Designing a minibinder against a schistosome tyrosine phosphatase

One cysteine gives this site its character: the catalytic residue that protein-tyrosine phosphatases use to attack phosphorylated tyrosine. The target here is a protein-tyrosine-phosphatase from Schistosoma haematobium, and the binder is a minibinder of 69 residues.

Target sequence: MDEIIPGLWLGPMPFAENISVLKRNGIMSILTLDILPLDCNVFKGFNMKFLYLRDEPSQDLLEILEDALSFIDESIKNNSNILVHCAMGVSRSASVVIAYLMRRNHLSYEEAYNIVSTKRSIL
Starting binder: MSFLEYARLLLRDRGITEAEFLRRAGEFVAEQKRTNPAFSAQFDRFAEEYGLFEFKDGKLYLRKDRRRQ

The cysteine is the target's C86, with A87 and M88 beside it. Around them lie a greasy patch (I35, L36, M13, F15) and several charged residues (E17, D39, R54, R120). The binder meets this surface mainly with its helix 1 and the loop after it, helped by helix 2, the end of helix 3 and a short strand pair.

All of this is computed, not measured: the structures are models, and each change in binding is judged in silico by how the model rates the interface. Whether any of these designs binds in reality is unknown. Each variant below is made from the running best and compared with it.

Q: Gain, loss or no change from R to K at position 63, in a loop of the binder?

A: Loss, by prediction, and a plain one; the running best stays. R63 only grazes the target's R54, and K63 does the same. Both side chains are positive, so the local contacts don't explain the drop. Some packing fades elsewhere: the binder's L11 on L36, R14 on V90 and L52 on I35.

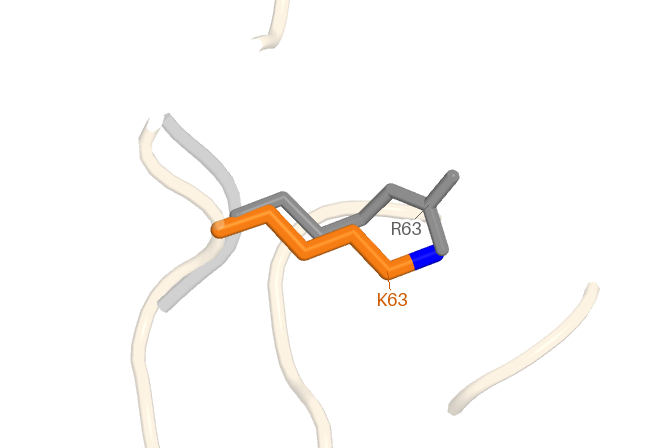
Close-up of R63K, with the old side chain gray and the new one orange; no target residue (blue) is close enough to be drawn. The close-ups each come from a single predicted structure, whose polar contacts are dashed; the text counts only contacts that most of the models share.

Q: I'd be much obliged if you could tell me whether L to F at position 11 with I to Y at position 16 improves the affinity of this binder for the target.

A: No, predicted affinity drops, and by a lot; the running best is kept. L11, in helix 1, nestles against the target's M13, L36, A87 and M88. I16, in the loop that follows, lightly touches A87, M88 and G89. With both replacements the model can't settle on a binding arrangement. Two larger aromatic rings may be too bulky here, but the pair was changed together, so neither can be singled out.

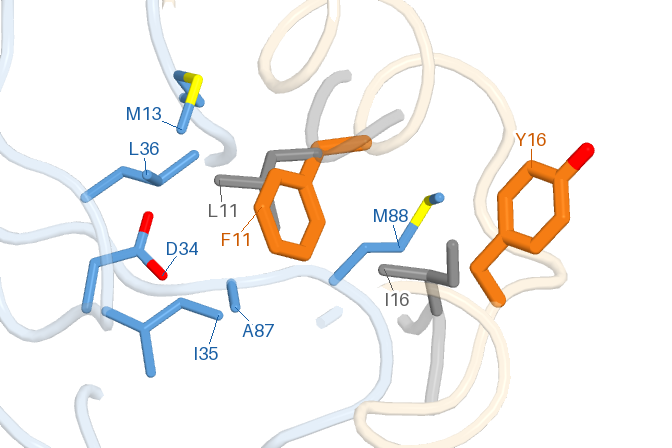
Close-up of L11F and I16Y, with the target's M13, D34, I35, L36, A87 and M88.

Q: Thinking about R to L at position 12 and E to A at position 18 for the binder. Worth it?

A: Probably not; binding is predicted to fall far, and the running best stands. R12, in helix 1, packs against the target's F15 and forms a salt bridge with E17. E18, in helix 2, forms another with R54. Neither leucine nor alanine carries a charge, so both salt bridges become impossible, a likely reason that no dependable pose emerges. The share of each replacement is unknown.

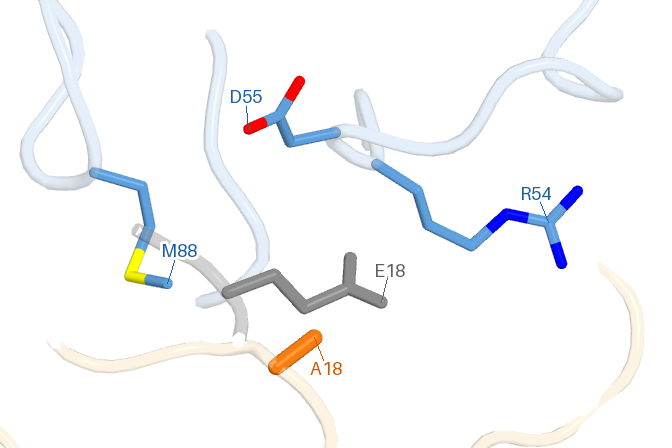
Close-up of E18A, with the target's R54, D55 and M88.

Q: What verdict would you give L to Q at position 62 for binding the target?

A: Unfavourable; predicted binding goes down sharply, and the running best is unchanged. L62, in strand 2, lies against the target's R54. With glutamine there, the modelled complex is no longer trustworthy. The swap puts a polar side chain where a greasy one was packing, which may be what hurts.

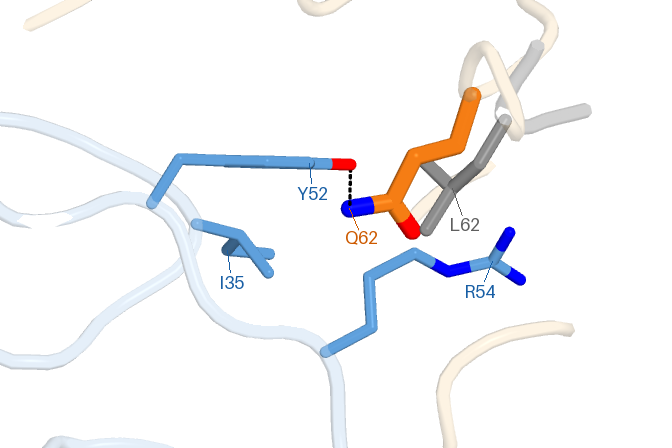
Close-up of L62Q, with the target's I35, Y52 and R54.

Q: Is R to Y at position 12 expected to be affinity-enhancing or affinity-reducing?

A: Expected to be reducing, and strongly; the running best carries on. This variant tests position 12 alone. R12 pairs its positive charge with the target's E17 while covering F15. Tyrosine brings an aromatic ring but no positive charge to answer E17, a probable cost, and the model finds no convincing pose.

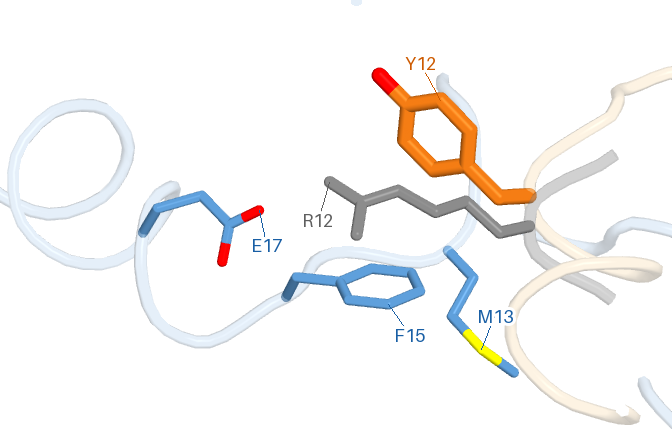
Close-up of R12Y, with the target's M13, F15 and E17.

Q: Gain, loss or no change from Y to V at position 50 together with L to W at position 52?

A: A predicted loss, plain in size; the running best remains. Y50, at the end of helix 3, hydrogen-bonds to the backbone of the target's I35 and covers L36 and P37. V50 has no lasting contact, and its side chain cannot hydrogen-bond. W52, in the next loop, reaches L36, P37, F50 and Y52, more than L52 did. Yet the whole pose shifts, and contacts from the binder's L4, R14 and G15 are lost. The two effects can't be separated.

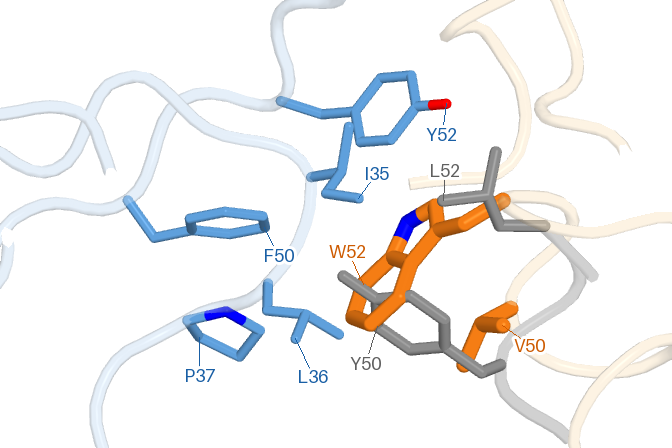
Close-up of L52W and Y50V, with the target's I35, L36, P37, F50 and Y52.

Q: I'd be much obliged if you could tell me whether L to V at position 4 and R to S at position 14 improve the affinity of this binder for the target.

A: Yes, predicted affinity improves, and this variant becomes the running best. L4, in helix 1, packs on the target's L36, while V4 makes no steady contact. R14, in the loop after that helix, covers P12, V90 and L123 but sits near R120, another positive charge. S14 merely brushes C86 and A87. Relief from that repulsion could outweigh the lost packing, though the two replacements came together.

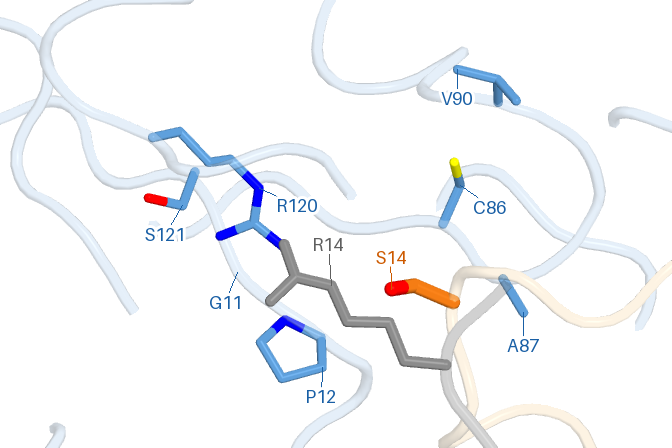
Close-up of R14S, with the target's G11, P12, C86, A87, V90, R120 and S121.

Q: Thinking about L to A at position 9 for the binder. Worth it?

A: Probably not; a large fall in binding is predicted, and the running best holds. L9, in helix 1, packs on the target's F15. Alanine is probably too small to fill that space, and its contact disappears. R8 gains a salt bridge with D39 and E18 a hydrogen bond to Y52, but L62 loses R54, and the gains don't make up the difference.

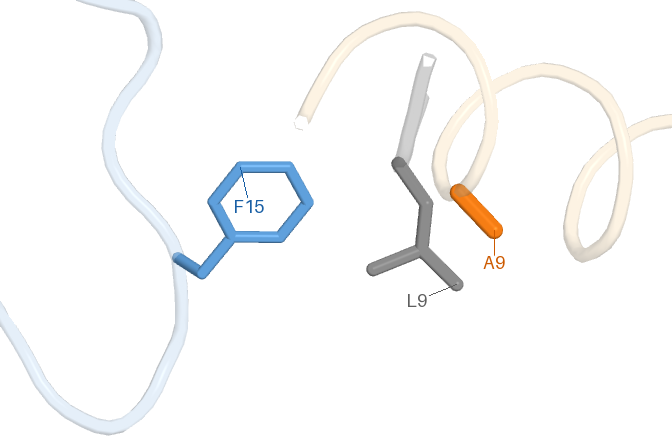
Close-up of L9A, with the target's F15.

Q: What verdict would you give I to R at position 16 for binding the target?

A: Unfavourable; predicted binding goes down heavily, and the running best is retained. I16 touches the target's A87, M88 and G89 only lightly. R16 leaves the model without a reliable placement. A long, charged side chain probably suits these uncharged neighbours poorly.

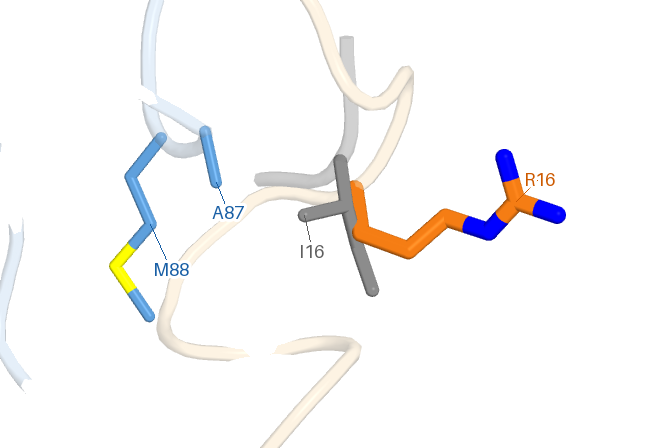
Close-up of I16R, laid onto the earlier design's pose, with the target's A87 and M88.

Q: Is L to I at position 11 expected to be affinity-enhancing or affinity-reducing?

A: Expected to be reducing, by a wide margin; the running best is untouched. In the running best, L11 packs on the target's M13, D34, I35, L36, A87 and M88. Isoleucine is just as greasy, but the prediction loses its confidence in the complex. Since greasiness is kept, the different shape of the side chain is the likelier culprit.

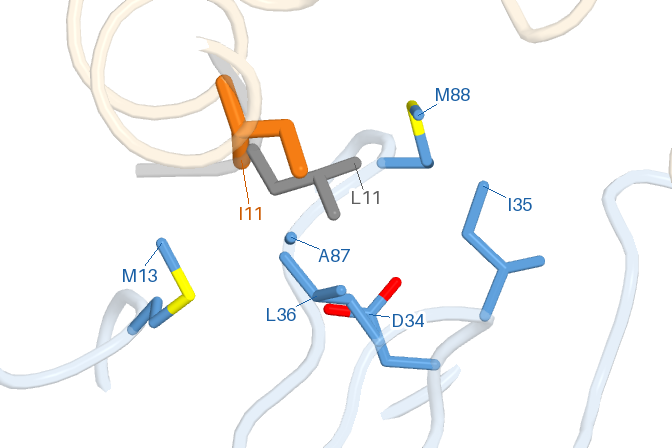
Close-up of L11I, with the target's M13, D34, I35, L36, A87 and M88.

Q: Gain, loss or no change from L to P at position 11 with F to Y at position 53?

A: Loss, predicted to be large; the running best stays in place. L11 fills the greasy pocket just described, and F53, in strand 1, packs on the target's I35 and L36. Neither new residue can be placed with confidence. Proline tends to disrupt helices, and position 11 is in one, but F53Y may contribute too.

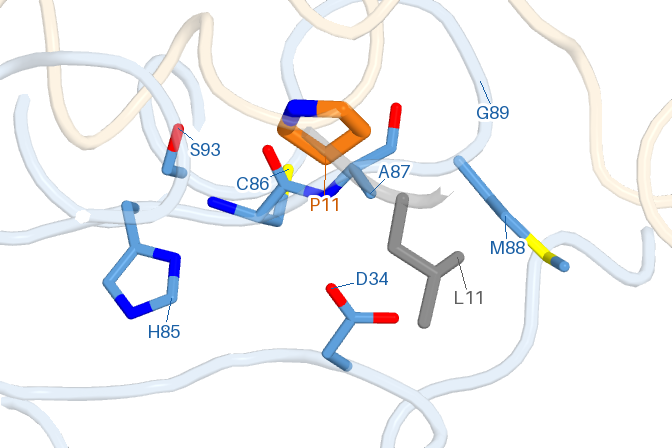
Close-up of L11P, laid onto the earlier design's pose, with the target's D34, H85, C86, A87, M88, G89 and S93.

Q: I'd be much obliged if you could tell me whether R to H at position 8 improves the affinity of this binder for the target.

A: No, predicted affinity drops steeply, and the running best is kept. R8, in helix 1, hydrogen-bonds to the backbone of the target's P37 and packs on M13, L38 and D39. H8 keeps the hydrogen bond but trades D39 for L36. Histidine is shorter and mostly uncharged, so it is probably a weaker match for the acidic D39. Elsewhere, L9 comes off F15 and Y50 loses both its hydrogen bond to I35 and its packing on L36, while L52, L62 and R63 pick up new contacts.

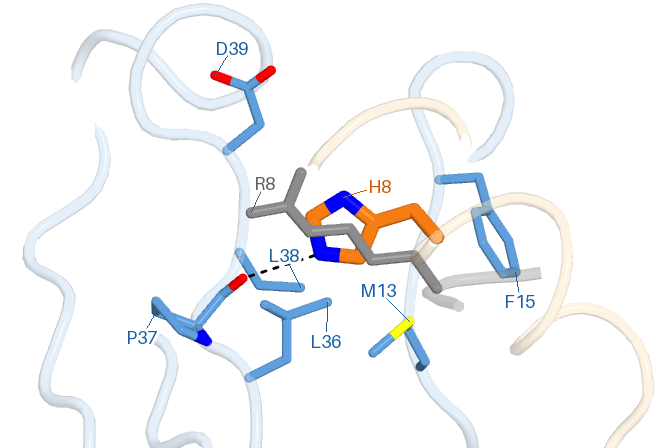
Close-up of R8H, with the target's M13, F15, L36, P37, L38 and D39.

Q: Thinking about D to A at position 13 for the binder. Worth it?

A: Probably not; binding is predicted to fall far, and the running best stands. D13, in the loop after helix 1, only skims the target's A87, and A13 does likewise. L62 even gains packing on I35. The contacts leave this result unexplained.

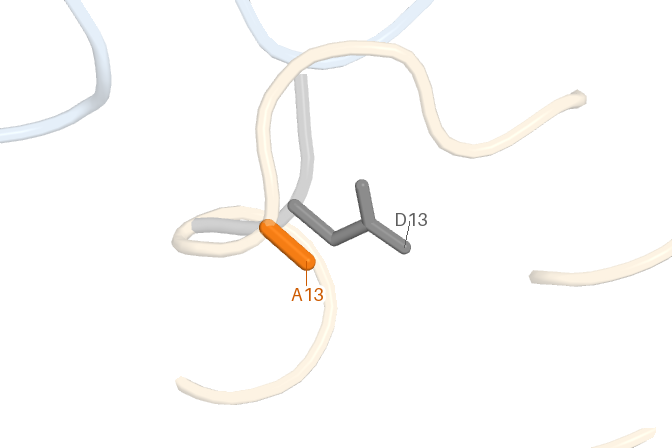
Close-up of D13A, with no target residue close enough to be drawn.

Q: What verdict would you give L to Y at position 62 for binding the target?

A: Unfavourable; predicted binding goes down a long way, and the running best is unchanged. L62 packs on the target's R54, and with tyrosine the model yields no pose worth relying on. The ring is larger than leucine, perhaps too large for this spot.

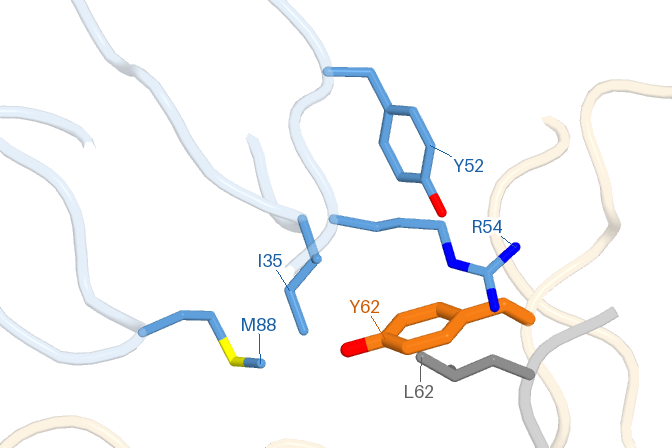
Close-up of L62Y, with the target's I35, Y52, R54 and M88.

Q: Is A to V at position 7 with S to L at position 14 expected to be affinity-enhancing or affinity-reducing?

A: Expected to be reducing, and severely; the running best remains. A7, in helix 1, lightly touches the target's L36, and S14 lightly touches C86 and A87. With both changed, the predicted arrangement is too uncertain to read. Both new side chains are bulkier, which may crowd the interface, but the blame can't be divided.

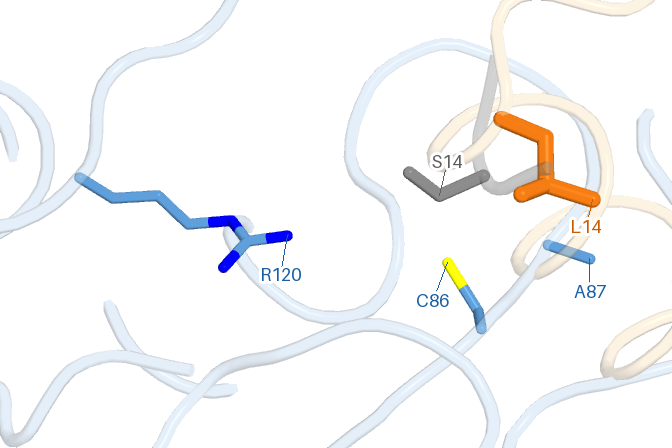
Close-up of S14L, laid onto the earlier design's pose, with the target's C86, A87 and R120.

Q: Gain, loss or no change from L to M at position 11?

A: A large loss, by prediction; the running best carries on. M11 still packs on the target's M13, I35, L36 and A87, but it gives up D34 and M88, and L9 loses F15 nearby. Methionine is also greasy, so its longer, thinner shape probably fills the pocket less well.

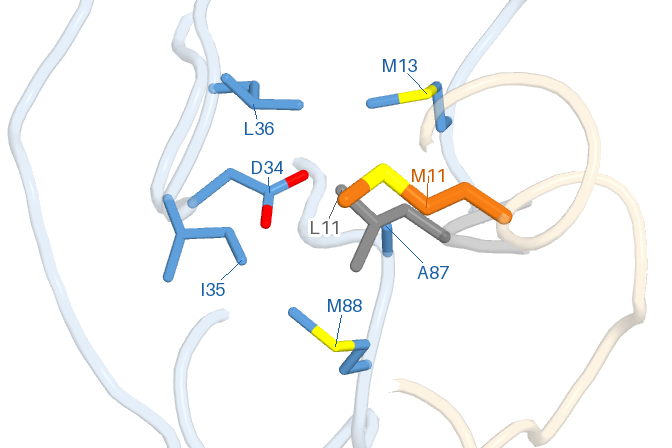
Close-up of L11M, with the target's M13, D34, I35, L36, A87 and M88.

Q: I'd be much obliged if you could tell me whether S to E at position 14 improves the affinity of this binder for the target.

A: Yes, predicted affinity improves, and this variant is the new running best. S14 barely reaches C86 and A87. E14 packs on the target's P12, V90 and I122 and forms a salt bridge with R120. A negative charge facing a positive one is the likely benefit, and position 14 is the only change here.

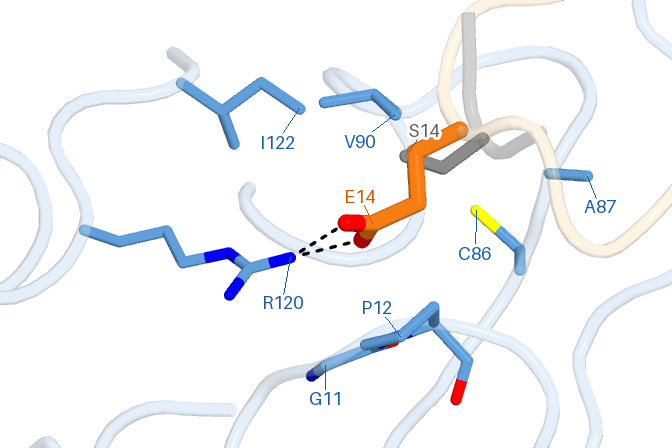
Close-up of S14E, with the target's G11, P12, C86, A87, V90, R120 and I122.

The overall best is therefore the starting binder with V at position 4 and E at position 14. It is predicted to be far better than the start.

Final binder: MSFVEYARLLLRDEGITEAEFLRRAGEFVAEQKRTNPAFSAQFDRFAEEYGLFEFKDGKLYLRKDRRRQ

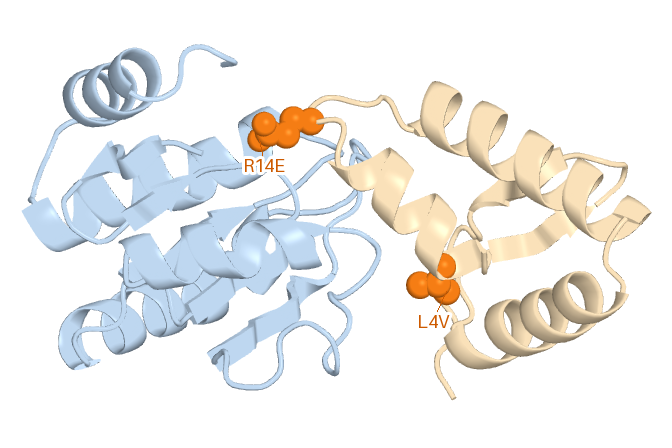
The whole final complex, with the target pale blue, the binder pale orange and the side chains that differ from the start shown as orange spheres.

What does this target want from a binder? The predictions favor a greasy core with charges matched around it. At the core, position 11 wants leucine: isoleucine and methionine each fare far worse alone, as do phenylalanine and proline in pairs. Position 9 needs a greasy side chain larger than alanine to cover the target's F15, and position 62 favors leucine over glutamine or tyrosine against R54.

Around that core, charge matters. Position 12 favors arginine, facing E17, and position 8 favors arginine near D39. Position 14 favors glutamate, facing R120; arginine there puts like charges together. Glutamate at 18 pairs with R54, and tyrosine at 50 bonds to the backbone of I35, but both were changed only alongside other residues, so their own worth is less certain. The same doubt covers valine at 4.

Best avoided are arginine at 16, beside A87 and M88, and casual changes at 13 and 63, where predicted binding falls for reasons the contacts don't show.